The starting design was a 112-residue nanobody modelled against a retron-type reverse transcriptase from Pseudomonadota, on a largely helical, arginine-rich surface. All structures and binding effects described here were computed, and none was measured.

Target sequence: MVSPDAVKRFKVRVRELTGRNTGRSLEQLIQPLKRYLMGWKSYYGMNEWPSIMRELNGWIRRRLRSVLWKQWKTGSKRYKELRRRDVRKDLAARTVGSSHKQWRISNSPALSIALPNQLFIKLGLPEL

Starting nanobody: EVQLVESGGGLVQAGGSLRLSCVASGIKLSGFNAAWYRQPPGNERDWVATIWYSDKYYADSVKGRFTVSRDNAKNTLYLQMNSLEPEDTATYYCWDYNYDIWGQGTLVTVSS

Here is the predicted structure of the unmutated complex.
Amino acid sequence: MVSPDAVKRFKVRVRELTGRNTGRSLEQLIQPLKRYLMGWKSYYGMNEWPSIMRELNGWIRRRLRSVLWKQWKTGSKRYKELRRRDVRKDLAARTVGSSHKQWRISNSPALSIALPNQLFIKLGLPEL
Amino acid sequence: EVQLVESGGGLVQAGGSLRLSCVASGIKLSGFNAAWYRQPPGNERDWVATIWYSDKYYADSVKGRFTVSRDNAKNTLYLQMNSLEPEDTATYYCWDYNYDIWGQGTLVTVSS
């Protein structure tokens, strides 16, 4: 059974593992998460509450997208990174110019194109 | 459990209207990137519309005819479809980006 306290500790630990993120690529951010997530999954693997696992998977991906947006820092860098990832000019410009904070923007249409869910699987992020 | 359930499909004559609903359970849709897709018979899924907060995005083929909206109190995504054409015949799905979850679909058939 996954308790509310277990979820809270989980989020704290993921924030710690991704907290010193300056200069780290998405691949490098995922590396320390692999061991933690696999261990967490193994311990809670008989969980009959699949909604919490899906919620946490979504939260992890959103945390990672938020970290990347923060790392990109400037509007110029953010625009360049979105364009490299096939976001059209108009959507990239609107997203960068919106002034939204990284948590809000991490779930935006531009980010759904730039950092699609399958990217995380491809880079080895375990699913709970 | 996390689920998306579409409804409101049916048979309608060309020029008619339908309102599709997508009810979410186990997640909150407010603030999330949610979308409608459709799969015409024998074809792949095509993007139709996306809503994110108050921002709305549409495929060129449906602009001016379809409206996406959300009722946060009912945790429901809507697709209002006006001026329907036979080319709009498809199974319509809702999708949530954050959870990467699809509904089961609702069939819309537009007769000439």

Residues were numbered sequentially along each chain, without an antibody scheme. The binder's CDR2 residues Trp52, Tyr53 and Tyr57 lay against the target between Leu91 and Pro109, and its CDR1 residue Asn33 hydrogen-bonded to target Ser108 and Ser112. CDR3 reached from target Arg54 to Asn117. Each step mutated the binder's baseline, the best design up to that point.

In step 1, p.Tyr53Asp left the binder's predicted hold on the target far looser than the baseline's. The CDR2 tyrosine had rested against target Arg104. Although aspartate could in principle pair with arginine, the variant could not be placed reliably.

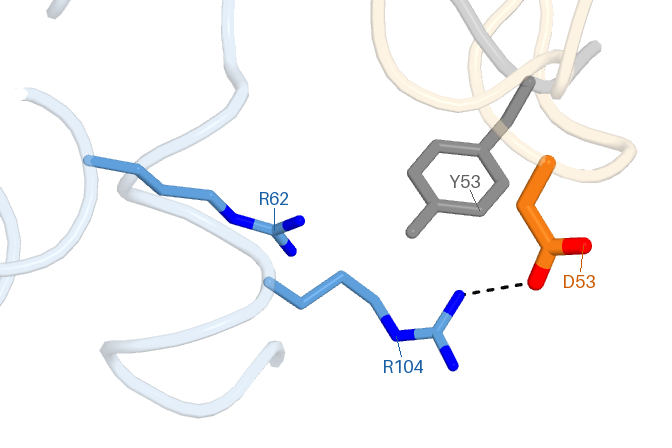
The p.Tyr53Asp site, with the old side chain in gray, the new one in orange, and target Arg62 and Arg104 in blue. Each close-up shows one of several predicted models, with close polar atoms joined by dashes; the text goes by what most predictions agree on, which may be fewer bonds.

In step 2, with p.Phe32Asn, predicted binding strength grew. The CDR1 phenylalanine had only grazed target Arg62 and Asn107, and asparagine made no lasting contact. Binder Asn98, however, gained a hydrogen bond to target Asn107, suggesting an indirect benefit from removing the bulky ring. The mutation was carried forward.

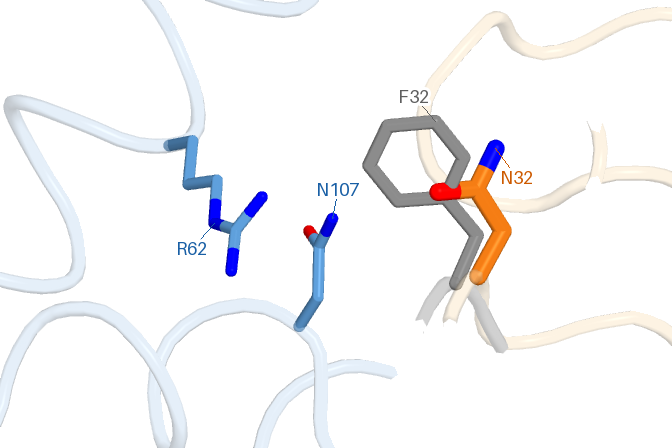
The p.Phe32Asn site with target Arg62 and Asn107.

In step 3, p.Tyr53Asp on this new baseline seemed to lower predicted binding strength. Aspartate formed a salt bridge with target Arg104, but binder Trp52 lost its hydrogen bond to the target Asn107 backbone. The charge pair apparently did not compensate for that loss and the missing ring.

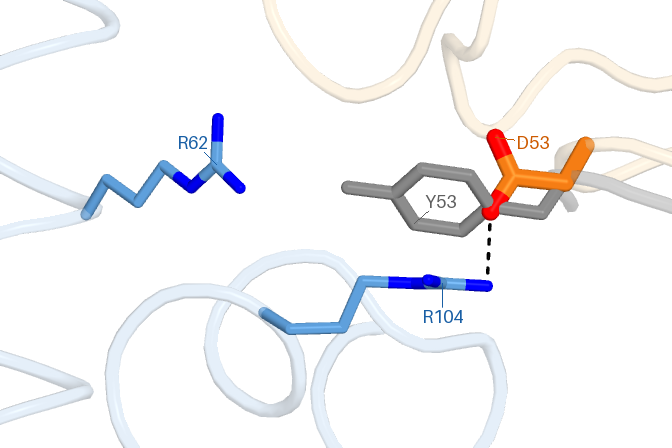
The p.Tyr53Asp site with target Arg62 and Arg104.

In step 4, p.Trp95Ser, p.Asn98Thr and p.Tyr99Trp together left computed binding about as it was. Within CDR3, Thr98 kept the backbone hydrogen bond to target Arg61 but exchanged contact with target Asn107 for Arg62. Trp99 still lay against target Arg54 and Glu55, and position 95 lost only a marginal contact. The baseline stayed.

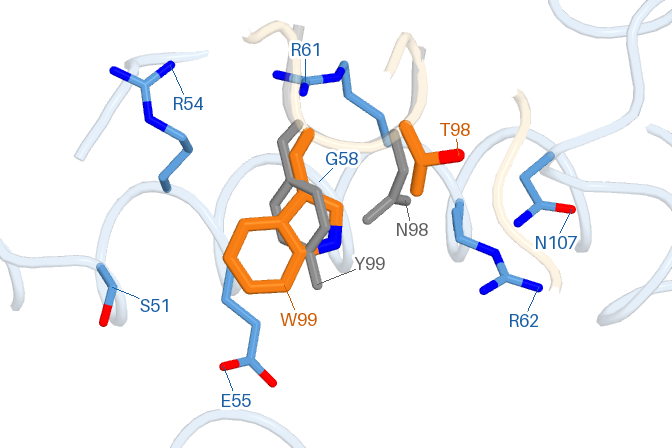
The p.Asn98Thr and p.Tyr99Trp sites with target residues including Arg54, Glu55, Arg61, Arg62 and Asn107.

In step 5, p.Tyr53Leu, p.Trp95Glu and p.Asp100Ile made the modelled hold far looser. Leu53 still met target Arg104, Ile100 added contact with target Arg61, and Glu95 found no steady partner. Binder Tyr97 lost its hydrogen bonds to the target backbone at Leu111 and Leu115, so CDR3 may have been unsettled, though no single mutation could be blamed.

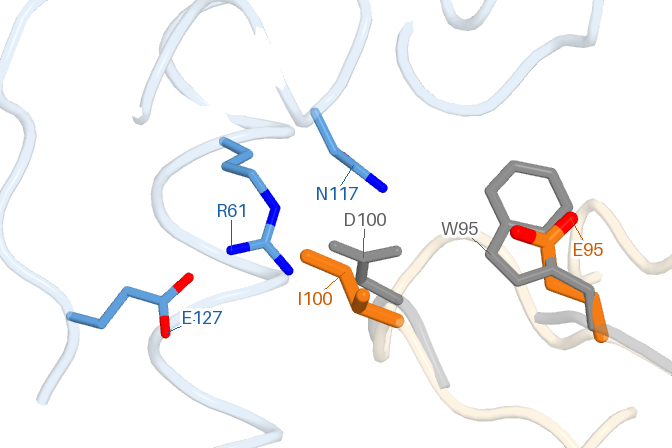
The p.Asp100Ile and p.Trp95Glu sites with target Arg61, Asn117 and Glu127.

In step 6, with p.Thr50Ala, p.Tyr97Phe and p.Asp100Met, predicted strength shrank sharply. No dependable arrangement emerged. Phenylalanine lacked the hydroxyl available to Tyr97 for bonding near target Arg65, Leu111 and Leu115, and methionine put a nonpolar chain beside target Asn117. Either could have mattered, while Thr50 had only skimmed target Pro109.

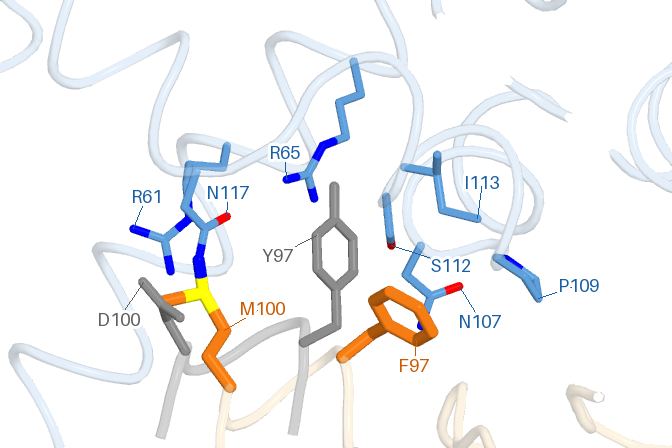
The p.Tyr97Phe and p.Asp100Met sites with target residues including Arg65, Asn107, Ser112 and Asn117.

In step 7, predicted strength for p.Tyr53Pro seemed far below the baseline's. The binder's position became uncertain. Proline removed the ring beside target Arg104 and, by restricting the backbone, may have distorted CDR2.

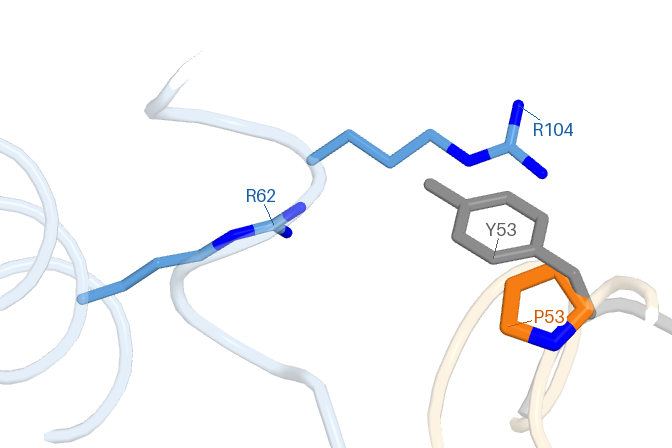
The p.Tyr53Pro variant laid onto the earlier design's pose, with target Arg62 and Arg104.

In step 8, p.Tyr53Thr, p.Tyr99His and p.Ile101Met greatly weakened computed binding. The original residues had contacted target Arg104, Arg54 and Glu55. The variant had no reliable placement, so contacts could not explain the loss.

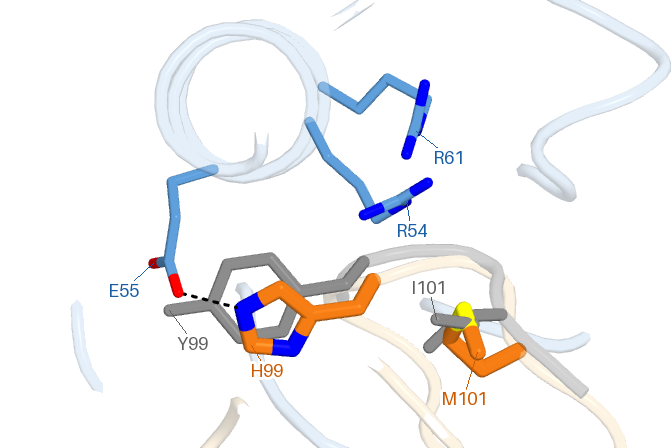
The p.Tyr99His and p.Ile101Met sites with target Arg54, Glu55 and Arg61.

In step 9, p.Tyr53Glu, p.Tyr57Glu and p.Asn98Asp left the predicted hold much looser. The acids replaced residues that had met target Arg104, Leu91, Pro109 and Asn107, and the complex could not be modelled with confidence. Adding negative charge was evidently not enough, even against this basic surface.

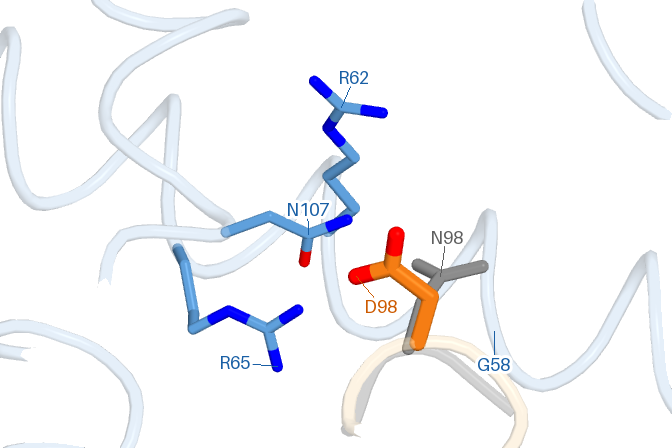
The p.Asn98Asp site, laid onto the earlier design's pose, with target Gly58, Arg62, Arg65 and Asn107.

In step 10, with p.Tyr53Phe, p.Tyr57Thr and p.Tyr99Leu, predicted strength persisted at about the baseline level. Phe53 and Leu99 preserved the tyrosines' contacts, suggesting that neither hydroxyl was essential. Thr57 gave up target Leu91 and Pro109, while binder Asp55 gained a salt bridge to target Arg94, perhaps offsetting the loss. The baseline was retained.

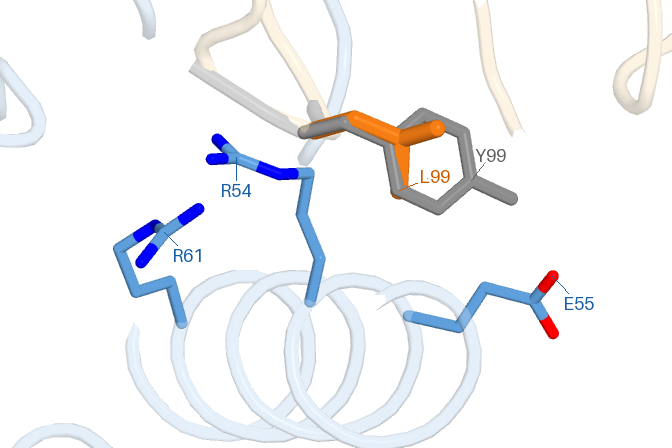
The p.Tyr99Leu site with target Arg54, Glu55 and Arg61.

In step 11, modelled binding for p.Tyr57Met, p.Trp95Leu and p.Tyr99Asp seemed weaker than the baseline's. Met57 still covered target Leu91 and Pro109, and Leu95 made no stable contact. Asp99 lost contact with target Glu55, possibly through charge repulsion, and its backbone bond to target Arg54. Binder Asn33 also lost two hydrogen bonds, leaving the cause unresolved.

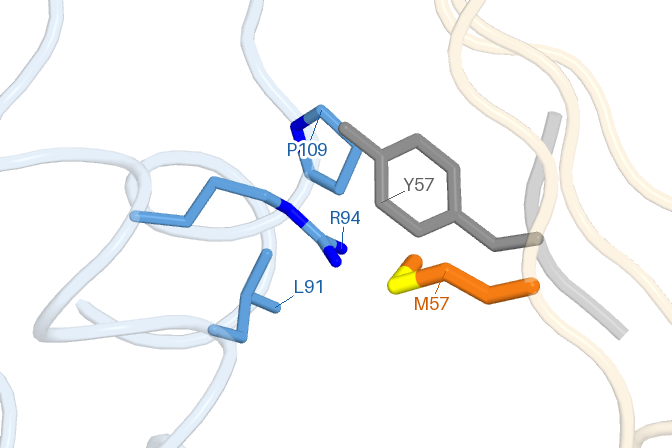
The p.Tyr57Met site with target Leu91, Arg94 and Pro109.

In step 12, p.Tyr57Glu, p.Tyr97Gln and p.Asn98Tyr strengthened predicted binding. Glu57 traded nonpolar contacts for salt bridges with target Arg88 and Arg94. Gln97 shed much of the tyrosine's network but hydrogen-bonded to target Asn117. Tyr98 extended along the target helix at Glu55, Gly58, Trp59 and Arg62, adding hydrogen bonds and keeping the backbone bond to Arg61. These gains plausibly outweighed the losses, which included hydrogen bonds from binder Asn33. All three mutations were carried forward.

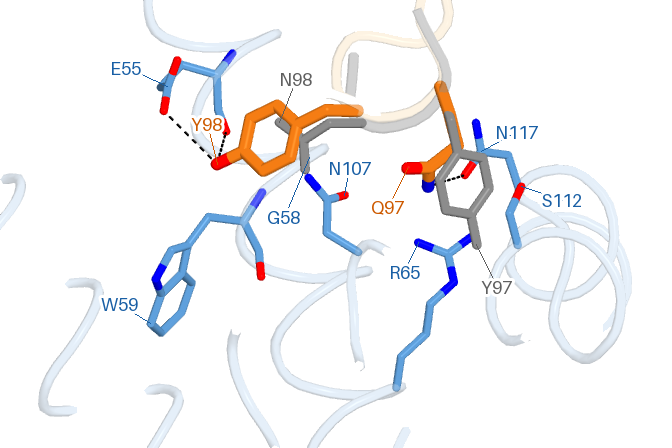
The p.Tyr97Gln and p.Asn98Tyr sites with target residues including Glu55, Gly58, Trp59, Ser112 and Asn117.

In step 13, p.Gly31Pro, p.Tyr53Asp and p.Asp55Glu left the computed hold far looser. Asp53 paired with target Arg104, whereas Pro31 and Glu55 merely brushed target Asn107 and His100, respectively. Binder Asn33 lost contact with target Pro109, and binder Tyr98 lost a hydrogen bond to target Glu55.

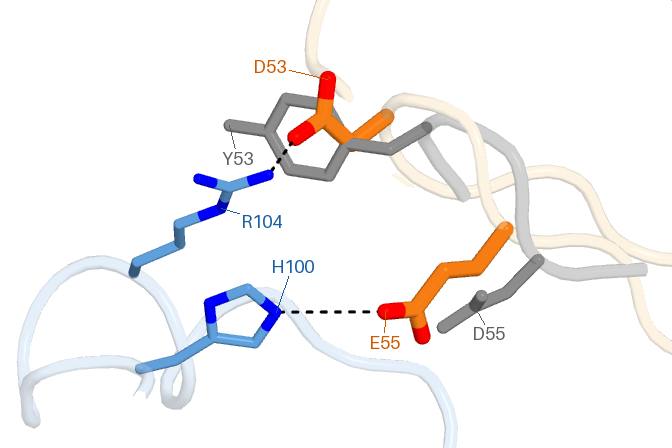
The p.Tyr53Asp and p.Asp55Glu sites with target His100 and Arg104.

In step 14, with p.Tyr53Asp alone, predicted strength shrank markedly. The salt bridge to target Arg104 again formed, and binder Asn33 again left target Pro109. This mutation could therefore have accounted for much of the preceding loss, although the contacts did little to explain its size.

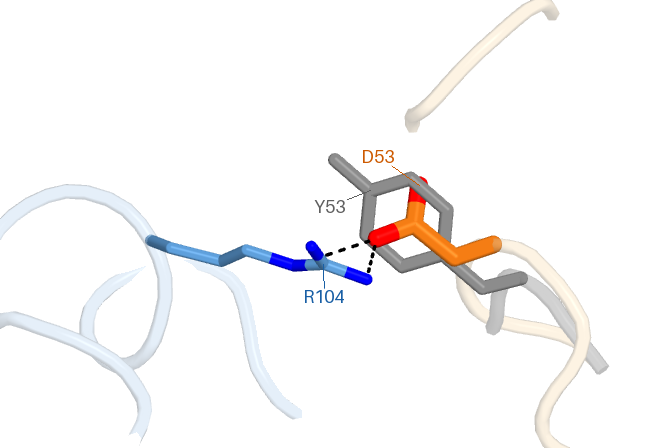
The p.Tyr53Asp site with target Arg104.

In step 15, predicted strength for p.Tyr53Asp, p.Gln97Asn and p.Asp100Asn seemed far lower than the baseline's. Asp53 bridged to target Arg104, and the shorter Asn97 lost the side-chain bond to target Asn117. Asn100 kept its own bond to that residue and removed a like-charge pairing with target Glu127, without rescuing the variant.

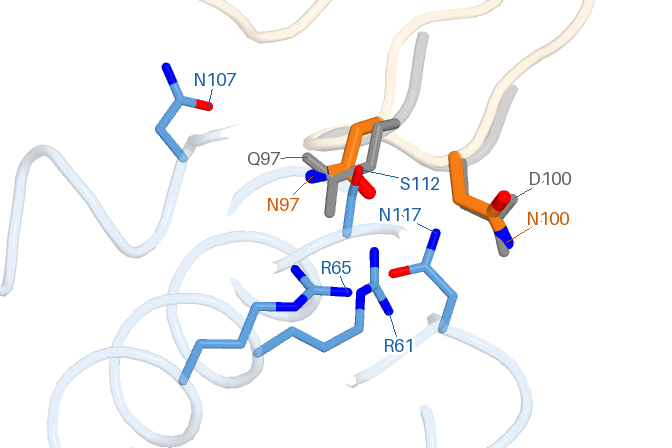
The p.Gln97Asn and p.Asp100Asn sites with target Arg61, Arg65, Asn107, Ser112 and Asn117.

In step 16, p.Asn33His, p.Tyr53Asp and p.Tyr98Asp strengthened modelled binding. His33 kept contact with target Pro109 and added a hydrogen bond to the target Asn107 backbone. Asp53 scarcely reached target Arg104, and Asp98 retained only contact with target Gly58 and the backbone bond to Arg61. The binder's framework residue Trp47 newly settled against target Leu91, Pro109 and Ile113. A shift onto this hydrophobic patch may have explained the gain, but no mutation could be credited individually. All three were kept.

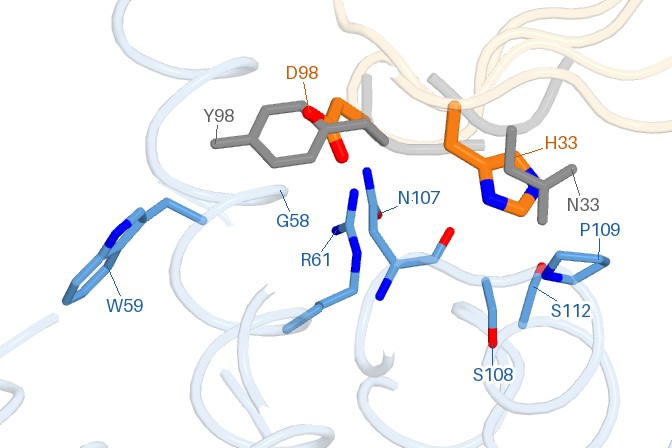
The p.Tyr98Asp and p.Asn33His sites with target residues including Gly58, Arg61, Asn107 and Pro109.

This design was the best overall, with a confidently modelled interface and far stronger predicted binding than the start. It carried p.Phe32Asn, p.Asn33His, p.Tyr53Asp, p.Tyr57Glu, p.Tyr97Gln and p.Asn98Asp.

Final nanobody: EVQLVESGGGLVQAGGSLRLSCVASGIKLSGNHAAWYRQPPGNERDWVATIWDSDKEYADSVKGRFTVSRDNAKNTLYLQMNSLEPEDTATYYCWDQDYDIWGQGTLVTVSS

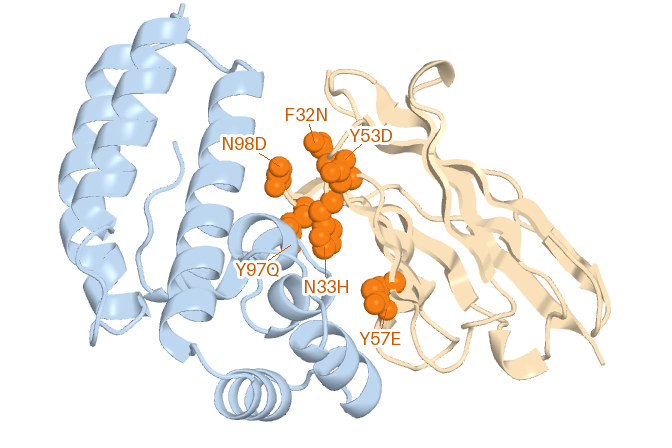
The whole final complex, with the target in pale blue, the binder in pale orange, and side chains differing from the start as orange spheres.

Overall, the predictions favored covering the target's Leu91, Pro109 and Ile113 patch, with binder His33, Trp47 and Trp52 around Pro109. Acidic binder side chains suited the flanking arginines, Asp55 pairing with target Arg104, and Glu57 and Asp60 with target Arg94. In CDR3, the best design used polar Gln97 and Asp100 at target Asn117, a backbone bond from position 98 to target Arg61, and a bulky, uncharged residue at 99 against target Arg54 and Glu55. Asparagine was preferred over phenylalanine at binder position 32.

The predictions disfavored proline at binder position 53, and also aspartate introduced there alone, even when it formed a salt bridge. That position was best left aromatic, except in the combination with His33 and Asp98. Combinations placing a nonpolar residue at binder position 100 or an acid at 99 also fared poorly, although those effects were never isolated.